# Fitting a nanobody to a bacterial helix-turn-helix protein

An aspartate sits in a loop between two helices of the target, a bacterial helix-turn-helix protein, and the starting nanobody reaches it with both its framework and CDR3. Every structure here is a model, and every change in binding is predicted rather than measured.

Target: MDKKEKIKQDFGSHLQKLRVSKDLSIRKLASRSNLEYSQVQRIEQGKVNITLSTIHALAEGLEISTAELFTY

Starting nanobody: QVQLVESGGGLVQAGGSLRLSCAASGATIIDYFMTWFRQAPGKEREFVAAVLFNRGDTTYLPSVKGRFTISRDNAKNTVYLQMSSLKPEDTAVYYCGGRPYNDRSPDGDKKYWGQGTQVTVSS

Modelled complex:
Amino acid sequence: MDKKEKIKQDFGSHLQKLRVSKDLSIRKLASRSNLEYSQVQRIEQGKVNITLSTIHALAEGLEISTAELFTY
Amino acid sequence: QVQLVESGGGLVQAGGSLRLSCAASGATIIDYFMTWFRQAPGKEREFVAAVLFNRGDTTYLPSVKGRFTISRDNAKNTVYLQMSSLKPEDTAVYYCGGRPYNDRSPDGDKKYWGQGTQVTVSS
């Protein structure tokens, strides 16, 4: 697995673990983040190189800092 | 219709071990994100562990990592929490929870809880 794919997969896995630990469905996190369901799903699958604005949207939906999104 | 029943709680001395069970009926646990949460008196409900649907990946509350192990037995439709090196701060009611993997529809956003099992760790 190349480095770029691992970065996306590691973030996606971390995001899923954070969401589950906060007892949120994909549907609920997407709604709270003002993102589409499919966007959140694909991010968790490691299929997306996400933008800065999406990072902030996810942090808001999870009610955590952006720094915490990258603590894994 | 979906029911989750926890068992295996009890009183144990610090350093001891317990195995909690969560038997499911009315649904097949392979289709669910299965979790353990706990709540001590006067404290917020706290995530403990989850076994994720697809690859069986697990995640843990940092303070229990290395001491607790979540697992599932699909044939028995049961999820387990093996707890070891127990500490007084692990004292809580432990709840098994389940959320459908396919949560795209409004009905799929439903979550199921057990009634909980008490774990008390004495010093």

Numbering is sequential along each chain, not by an antibody scheme. The aspartate is target D23, which forms salt bridges with binder R99 and K111. Binder F33, F47, L52 and T59 lie along the preceding helix, over target Q16, K17, V20 and S21, while CDR3 extends to target S25, I26, R27 and Y37. Each candidate carries swaps in the binder and is compared with the template, the best design so far.

## F33D/N102D

The binder is changed by F33D/N102D, and what follows is a large predicted gain in binding. In CDR1, F33 only leans on target V20. D33 keeps that contact, hydrogen-bonds to Q16 and forms a salt bridge with R19, so an acid seems well suited to this partly polar patch. In CDR3, the previously idle position 102 now hydrogen-bonds to target Y37, and binder Y101 reaches target E44. The swaps cannot be credited separately, and both enter the template.

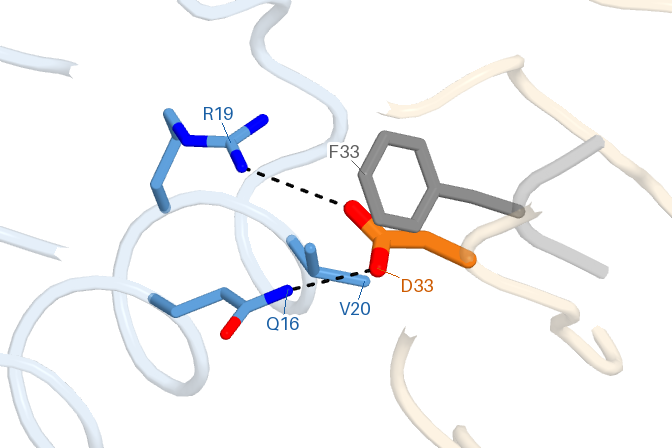
Binder F33D beside target Q16, R19 and V20, with the old side chain gray, the new one orange and target residues blue. The close-ups each come from a single predicted structure, whose polar contacts are dashed; some don't hold up in repeat predictions, and the text doesn't count them.

## R99K/R104F

With R99K/R104F, recognition of the target is expected to deteriorate sharply. K99 stays against target S25 but loses the salt bridge to D23, suggesting that positive charge alone cannot replace arginine's reach and geometry. F104 lies against target Y37 and Q41 but gives up a backbone hydrogen bond to R27. The template stands.

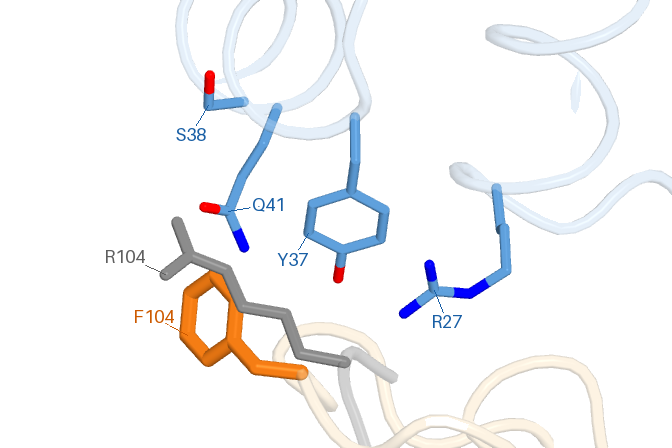
Binder R104F with target R27, Y37, S38 and Q41.

## T59A/D109E

For T59A/D109E, the prediction is poorer binding. A59, in CDR2, still contacts target K17. E109 keeps the salt bridge to target R27 but loses the aspartate's hydrogen bond to S25, perhaps because the extra methylene carries the carboxylate too far. Neither swap is kept.

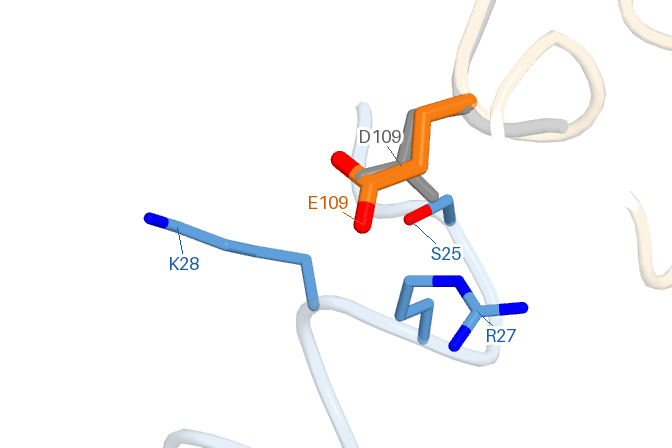
Binder D109E with target S25, R27 and K28.

## L52G/D103E

The L52G/D103E candidate's affinity is estimated to be far below the template's. In the template, L52 covers target Q16, K17 and V20, and D103 makes backbone hydrogen bonds to R27 and Y37. The candidate has no reliable bound arrangement, so its contacts cannot be read. Losing the leucine's nonpolar surface is a plausible cause, and the pair is dropped.

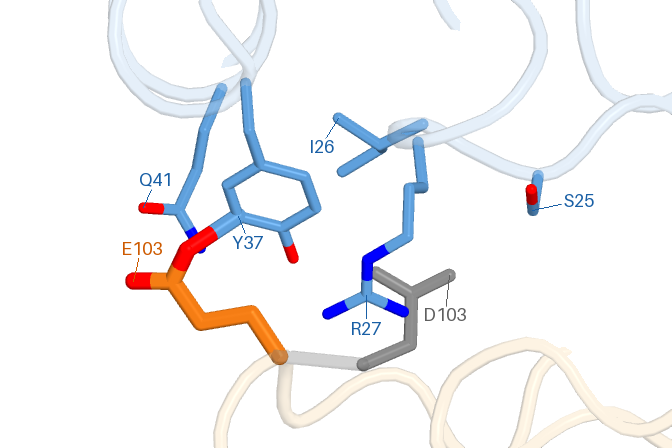
Binder D103E with target S25, I26, R27, Y37 and Q41.

## N54G/R104K

N54G/R104K brings a predicted enhancement of binding. Position 54 makes no lasting contact before or after, and positions 104 and 103 both lose backbone hydrogen bonds to target R27. Binder F53, however, gains one to target Q16. Glycine may let CDR2 settle against the helix, though the contacts explain the gain only partly. This candidate becomes the template.

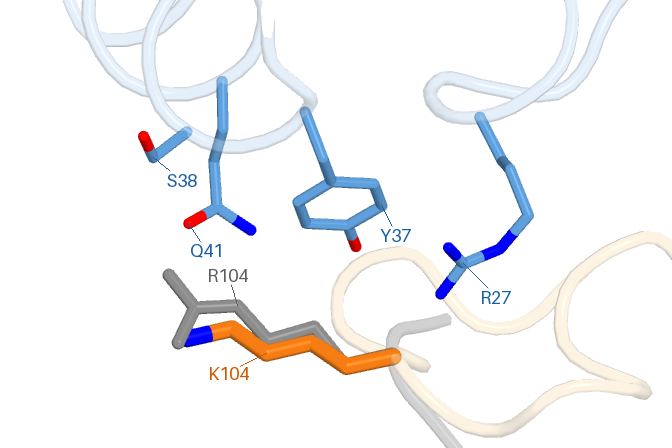
Binder R104K with target R27, Y37, S38 and Q41.

## T35I/S105K

Should T35I/S105K be made, modelled recognition falls steeply. I35, in CDR1, meets target V20 more fully than threonine does, while K105, like serine, only grazes R27. Binder D103 gains hydrogen bonds, and D109 loses its packing against target R27. A lysine near that arginine could be repelled, but the contacts hardly account for so large a drop. The template is unchanged.

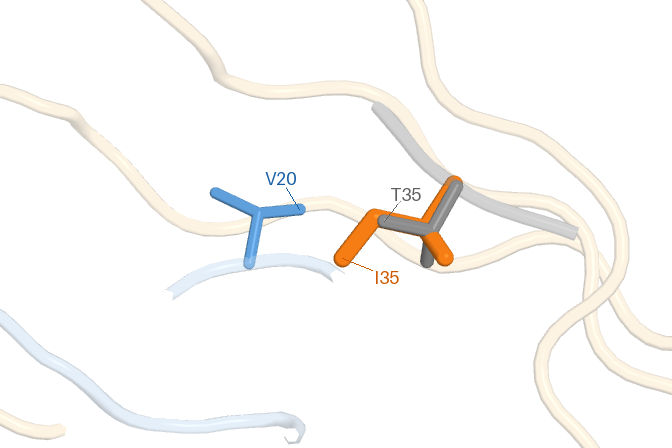
Binder T35I with target V20.

## F53H/R99N

The computed verdict on F53H/R99N is much poorer binding. H53 loses the backbone hydrogen bond to target Q16, and the short, neutral N99 loses the salt bridge to D23. Binder D33 and D57 also give up hydrogen bonds to target Q16 and S13. The damage appears to spread along the helix, and both swaps are discarded.

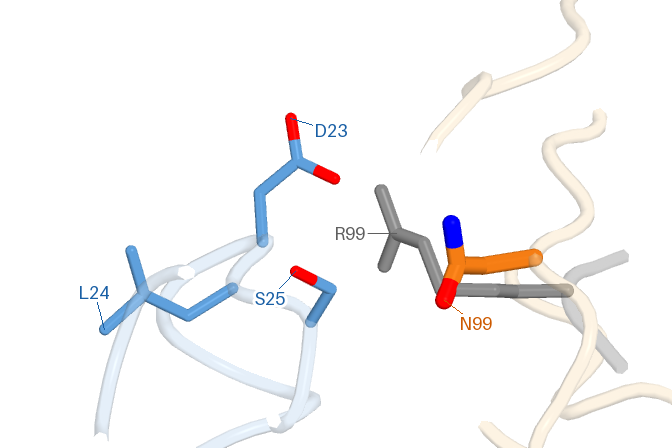
Binder R99N with target D23, L24 and S25.

## L52I/R99Q

For L52I/R99Q, estimated affinity is far lower than the template's. The β-branched I52 retains target Q16 and V20 but misses K17. Q99 rests on target S25 without bridging to D23, and binder F53 and Y101 lose their hydrogen bonds. Lysine, asparagine and glutamine at 99 all forfeit that bridge, which argues for arginine, although each comes with a second swap. The template stays.

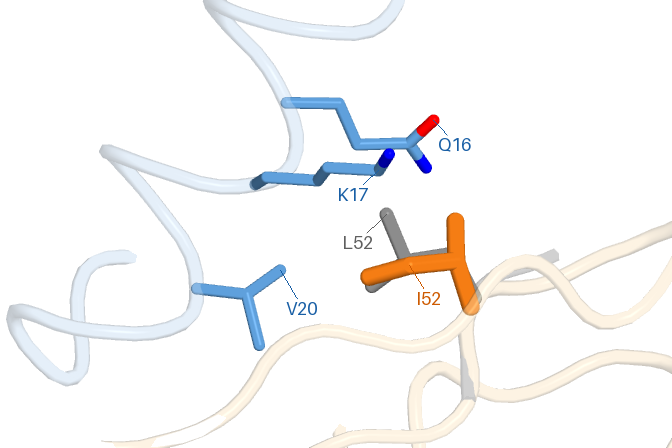
Binder L52I with target Q16, K17 and V20.

## T59R/D102R

Changing the binder by T59R/D102R leads to a severe predicted impairment. R59 still lies against target K17, now placing like charges together. D102, which in this template hydrogen-bonds to target Q41, becomes an arginine that merely brushes Q41 and Q45. Added positive charge probably suits this largely basic site poorly, and neither swap is retained.

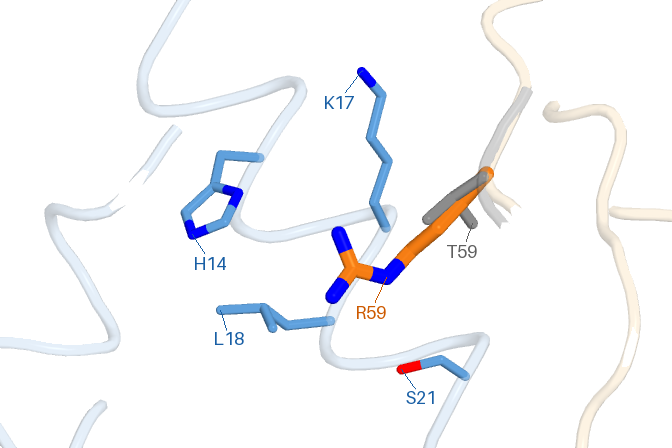
Binder T59R with target H14, K17, L18 and S21.

## D33G/Y101W

With D33G/Y101W, recognition is predicted to weaken greatly. G33 gives up the contacts with target Q16, R19 and V20. W101 covers target I26, Q41 and Q45 but leaves Q16 and, lacking tyrosine's hydroxyl, loses the hydrogen bond to E44. Framework R45 also loses its salt bridge to target D23. New hydrogen bonds from binder D103 apparently cannot compensate, so the template holds.

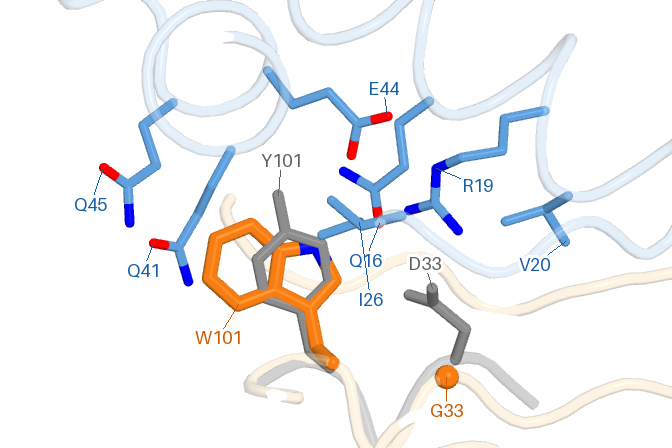
Binder Y101W and D33G with target Q16, R19, V20, I26, Q41, E44 and Q45.

## D103E/S105F

The bottom line on D103E/S105F is weaker predicted binding. Where D103 only skims target R27 and Y37, the longer E103 forms a salt bridge with R27 and a backbone hydrogen bond to Y37. F105 finds no stable partner, and binder F53 loses its bond to target Q16. An unpartnered aromatic ring may offset the new contacts. The pair is set aside.

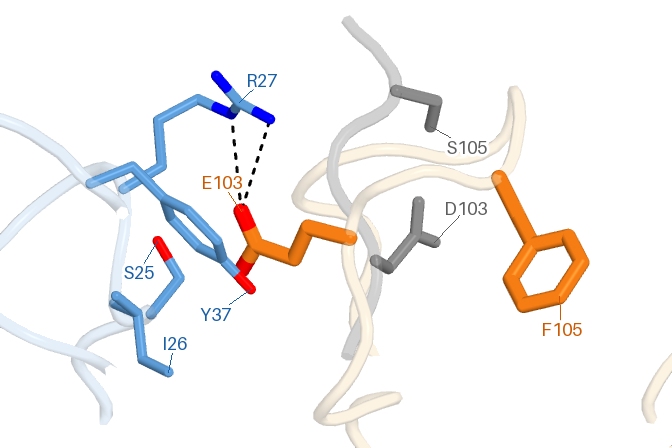
Binder D103E and S105F with target S25, I26, R27 and Y37.

## D102G/K111R

The D102G/K111R candidate's computed affinity is close to the template's. G102 trades the hydrogen bond to target Q41 for a backbone bond to Y37, and R111 preserves the salt bridge to D23, while binder F53 loses its bond to target Q16. Position 102 thus seems not to require an acid, and 111 appears to accept either base. With no clear gain, the template remains.

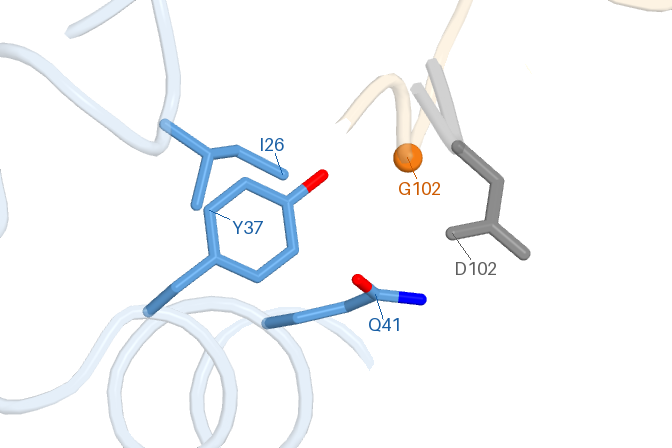
Binder D102G with target I26, Y37 and Q41.

## D57E/D103T

D57E/D103T has no net effect on predicted binding. E57, in CDR2, keeps the hydrogen bond to target S13 and adds contact with K17. T103 stays at the fringe of target R27 and Y37, as the aspartate does. Both positions look tolerant of these swaps, but neither is carried forward.

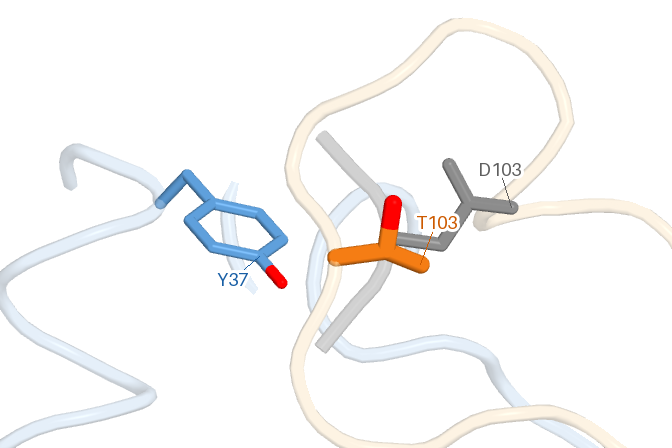
Binder D103T with target Y37.

## L52F/Y101E

Should L52F/Y101E be made, recognition is expected to suffer badly. F52 covers the same target residues as leucine. E101 loses the hydrogen bond to target E44, bonds instead to I26 and Y37, and forms a salt bridge with R19, while binder D33 loses its hold on Q16, R19 and V20. The acids may be competing for R19, so that the new bridge displaces an existing one. The template is kept.

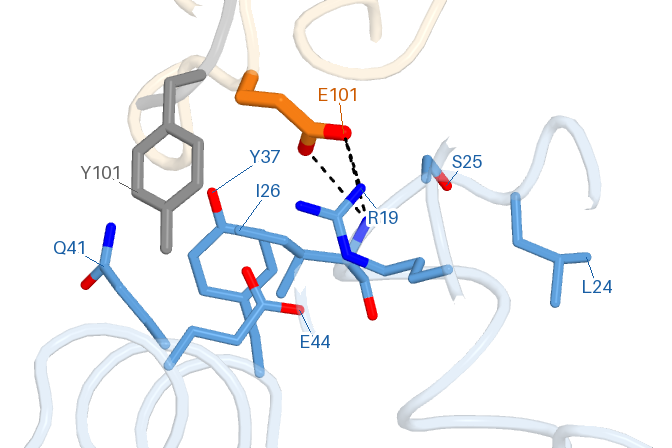
Binder Y101E with target R19, L24, S25, I26, Y37, Q41 and E44.

## L52G/S105Y

For L52G/S105Y, the predicted result is far poorer binding. Again no trustworthy bound arrangement emerges. S105 has only a glancing contact with target R27 to lose, whereas L52 spans Q16, K17 and V20. Both candidates with G52 behave this way, which points to the missing leucine. Neither swap survives.

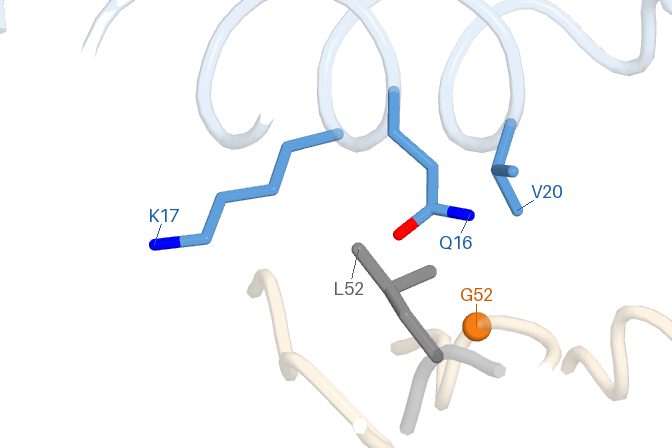
Binder L52G with target Q16, K17 and V20.

## D33E/Y101M

The affinity of D33E/Y101M is estimated to be far below that of the template. E33 keeps target R19 and V20 but loses the hydrogen bond to Q16. M101 only brushes target Q16 and Y37, abandoning I26, Q41 and E44. Tyrosine's combination of ring and hydroxyl seems hard to replace, and the template stands.

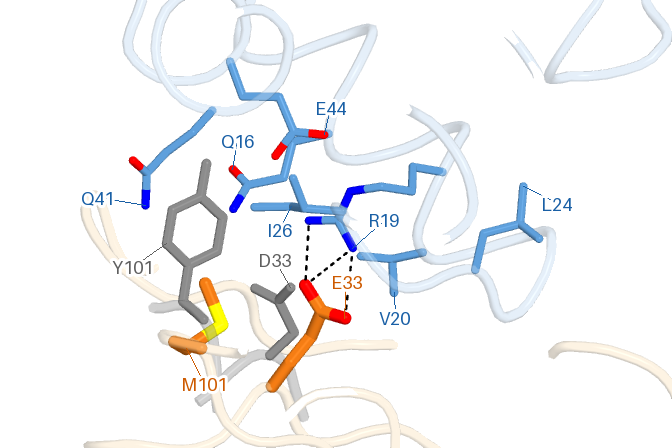
Binder Y101M and D33E with target Q16, R19, V20, L24, I26, Q41 and E44.

## T59F/S105N

The binder is changed by T59F/S105N, and a large predicted loss of binding follows. F59 spreads from target K17 onto V20 and S21, N105 makes no lasting contact, and binder F53 loses its backbone bond to target Q16. The bulky ring might shift CDR2, though the contacts leave the size of the loss unexplained. Both swaps are dropped.

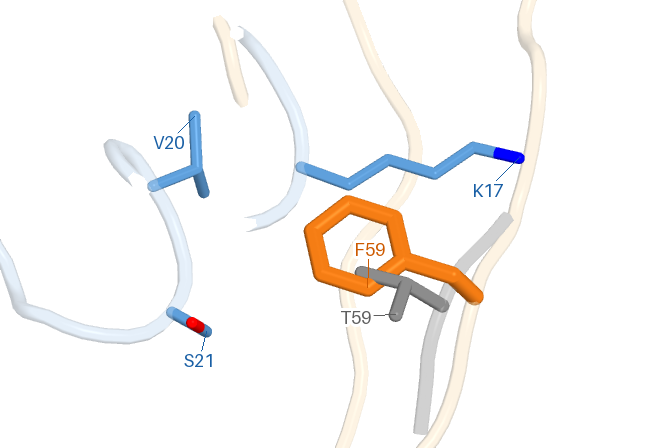
Binder T59F with target K17, V20 and S21.

## The resulting design

The best design carries F33D/N54G/N102D/R104K. It is predicted to bind far better than the starting nanobody, and its interface is modelled with confidence.

Final sequence: QVQLVESGGGLVQAGGSLRLSCAASGATIIDYDMTWFRQAPGKEREFVAAVLFGRGDTTYLPSVKGRFTISRDNAKNTVYLQMSSLKPEDTAVYYCGGRPYDDKSPDGDKKYWGQGTQVTVSS

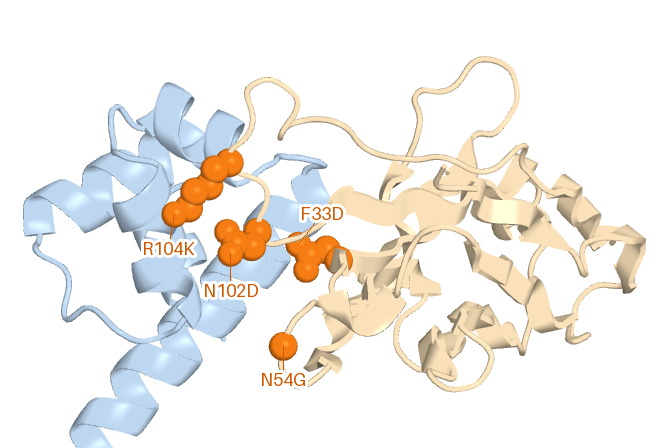
The whole final complex, with the target pale blue, the binder pale orange and side chains that differ from the start as orange spheres.

## What this target wants

The predictions favor basic side chains around target D23: arginine at binder position 99, lysine or arginine at 111, and framework R45, with F37 alongside. On the helix, they favor binder D33 engaging target Q16, R19 and V20, leucine at 52, an acid at 57 near target S13, and the modest threonine at 59. Binder Y101 links target Q16, I26, Q41 and E44, while D109 holds target S25 and R27. Positions 102 and 103 appear more forgiving, and G54 with K104 is favored as a pair despite making no steady contact.

The predictions argue against glycine at 52, replacing R99 or Y101, large side chains at 59, and arginine at 102. Serine at 105 is best left, since every candidate that replaces it fares worse. Because all swaps come in pairs, these preferences are inferences, but extra contacts repeatedly fail to help when established ones are lost.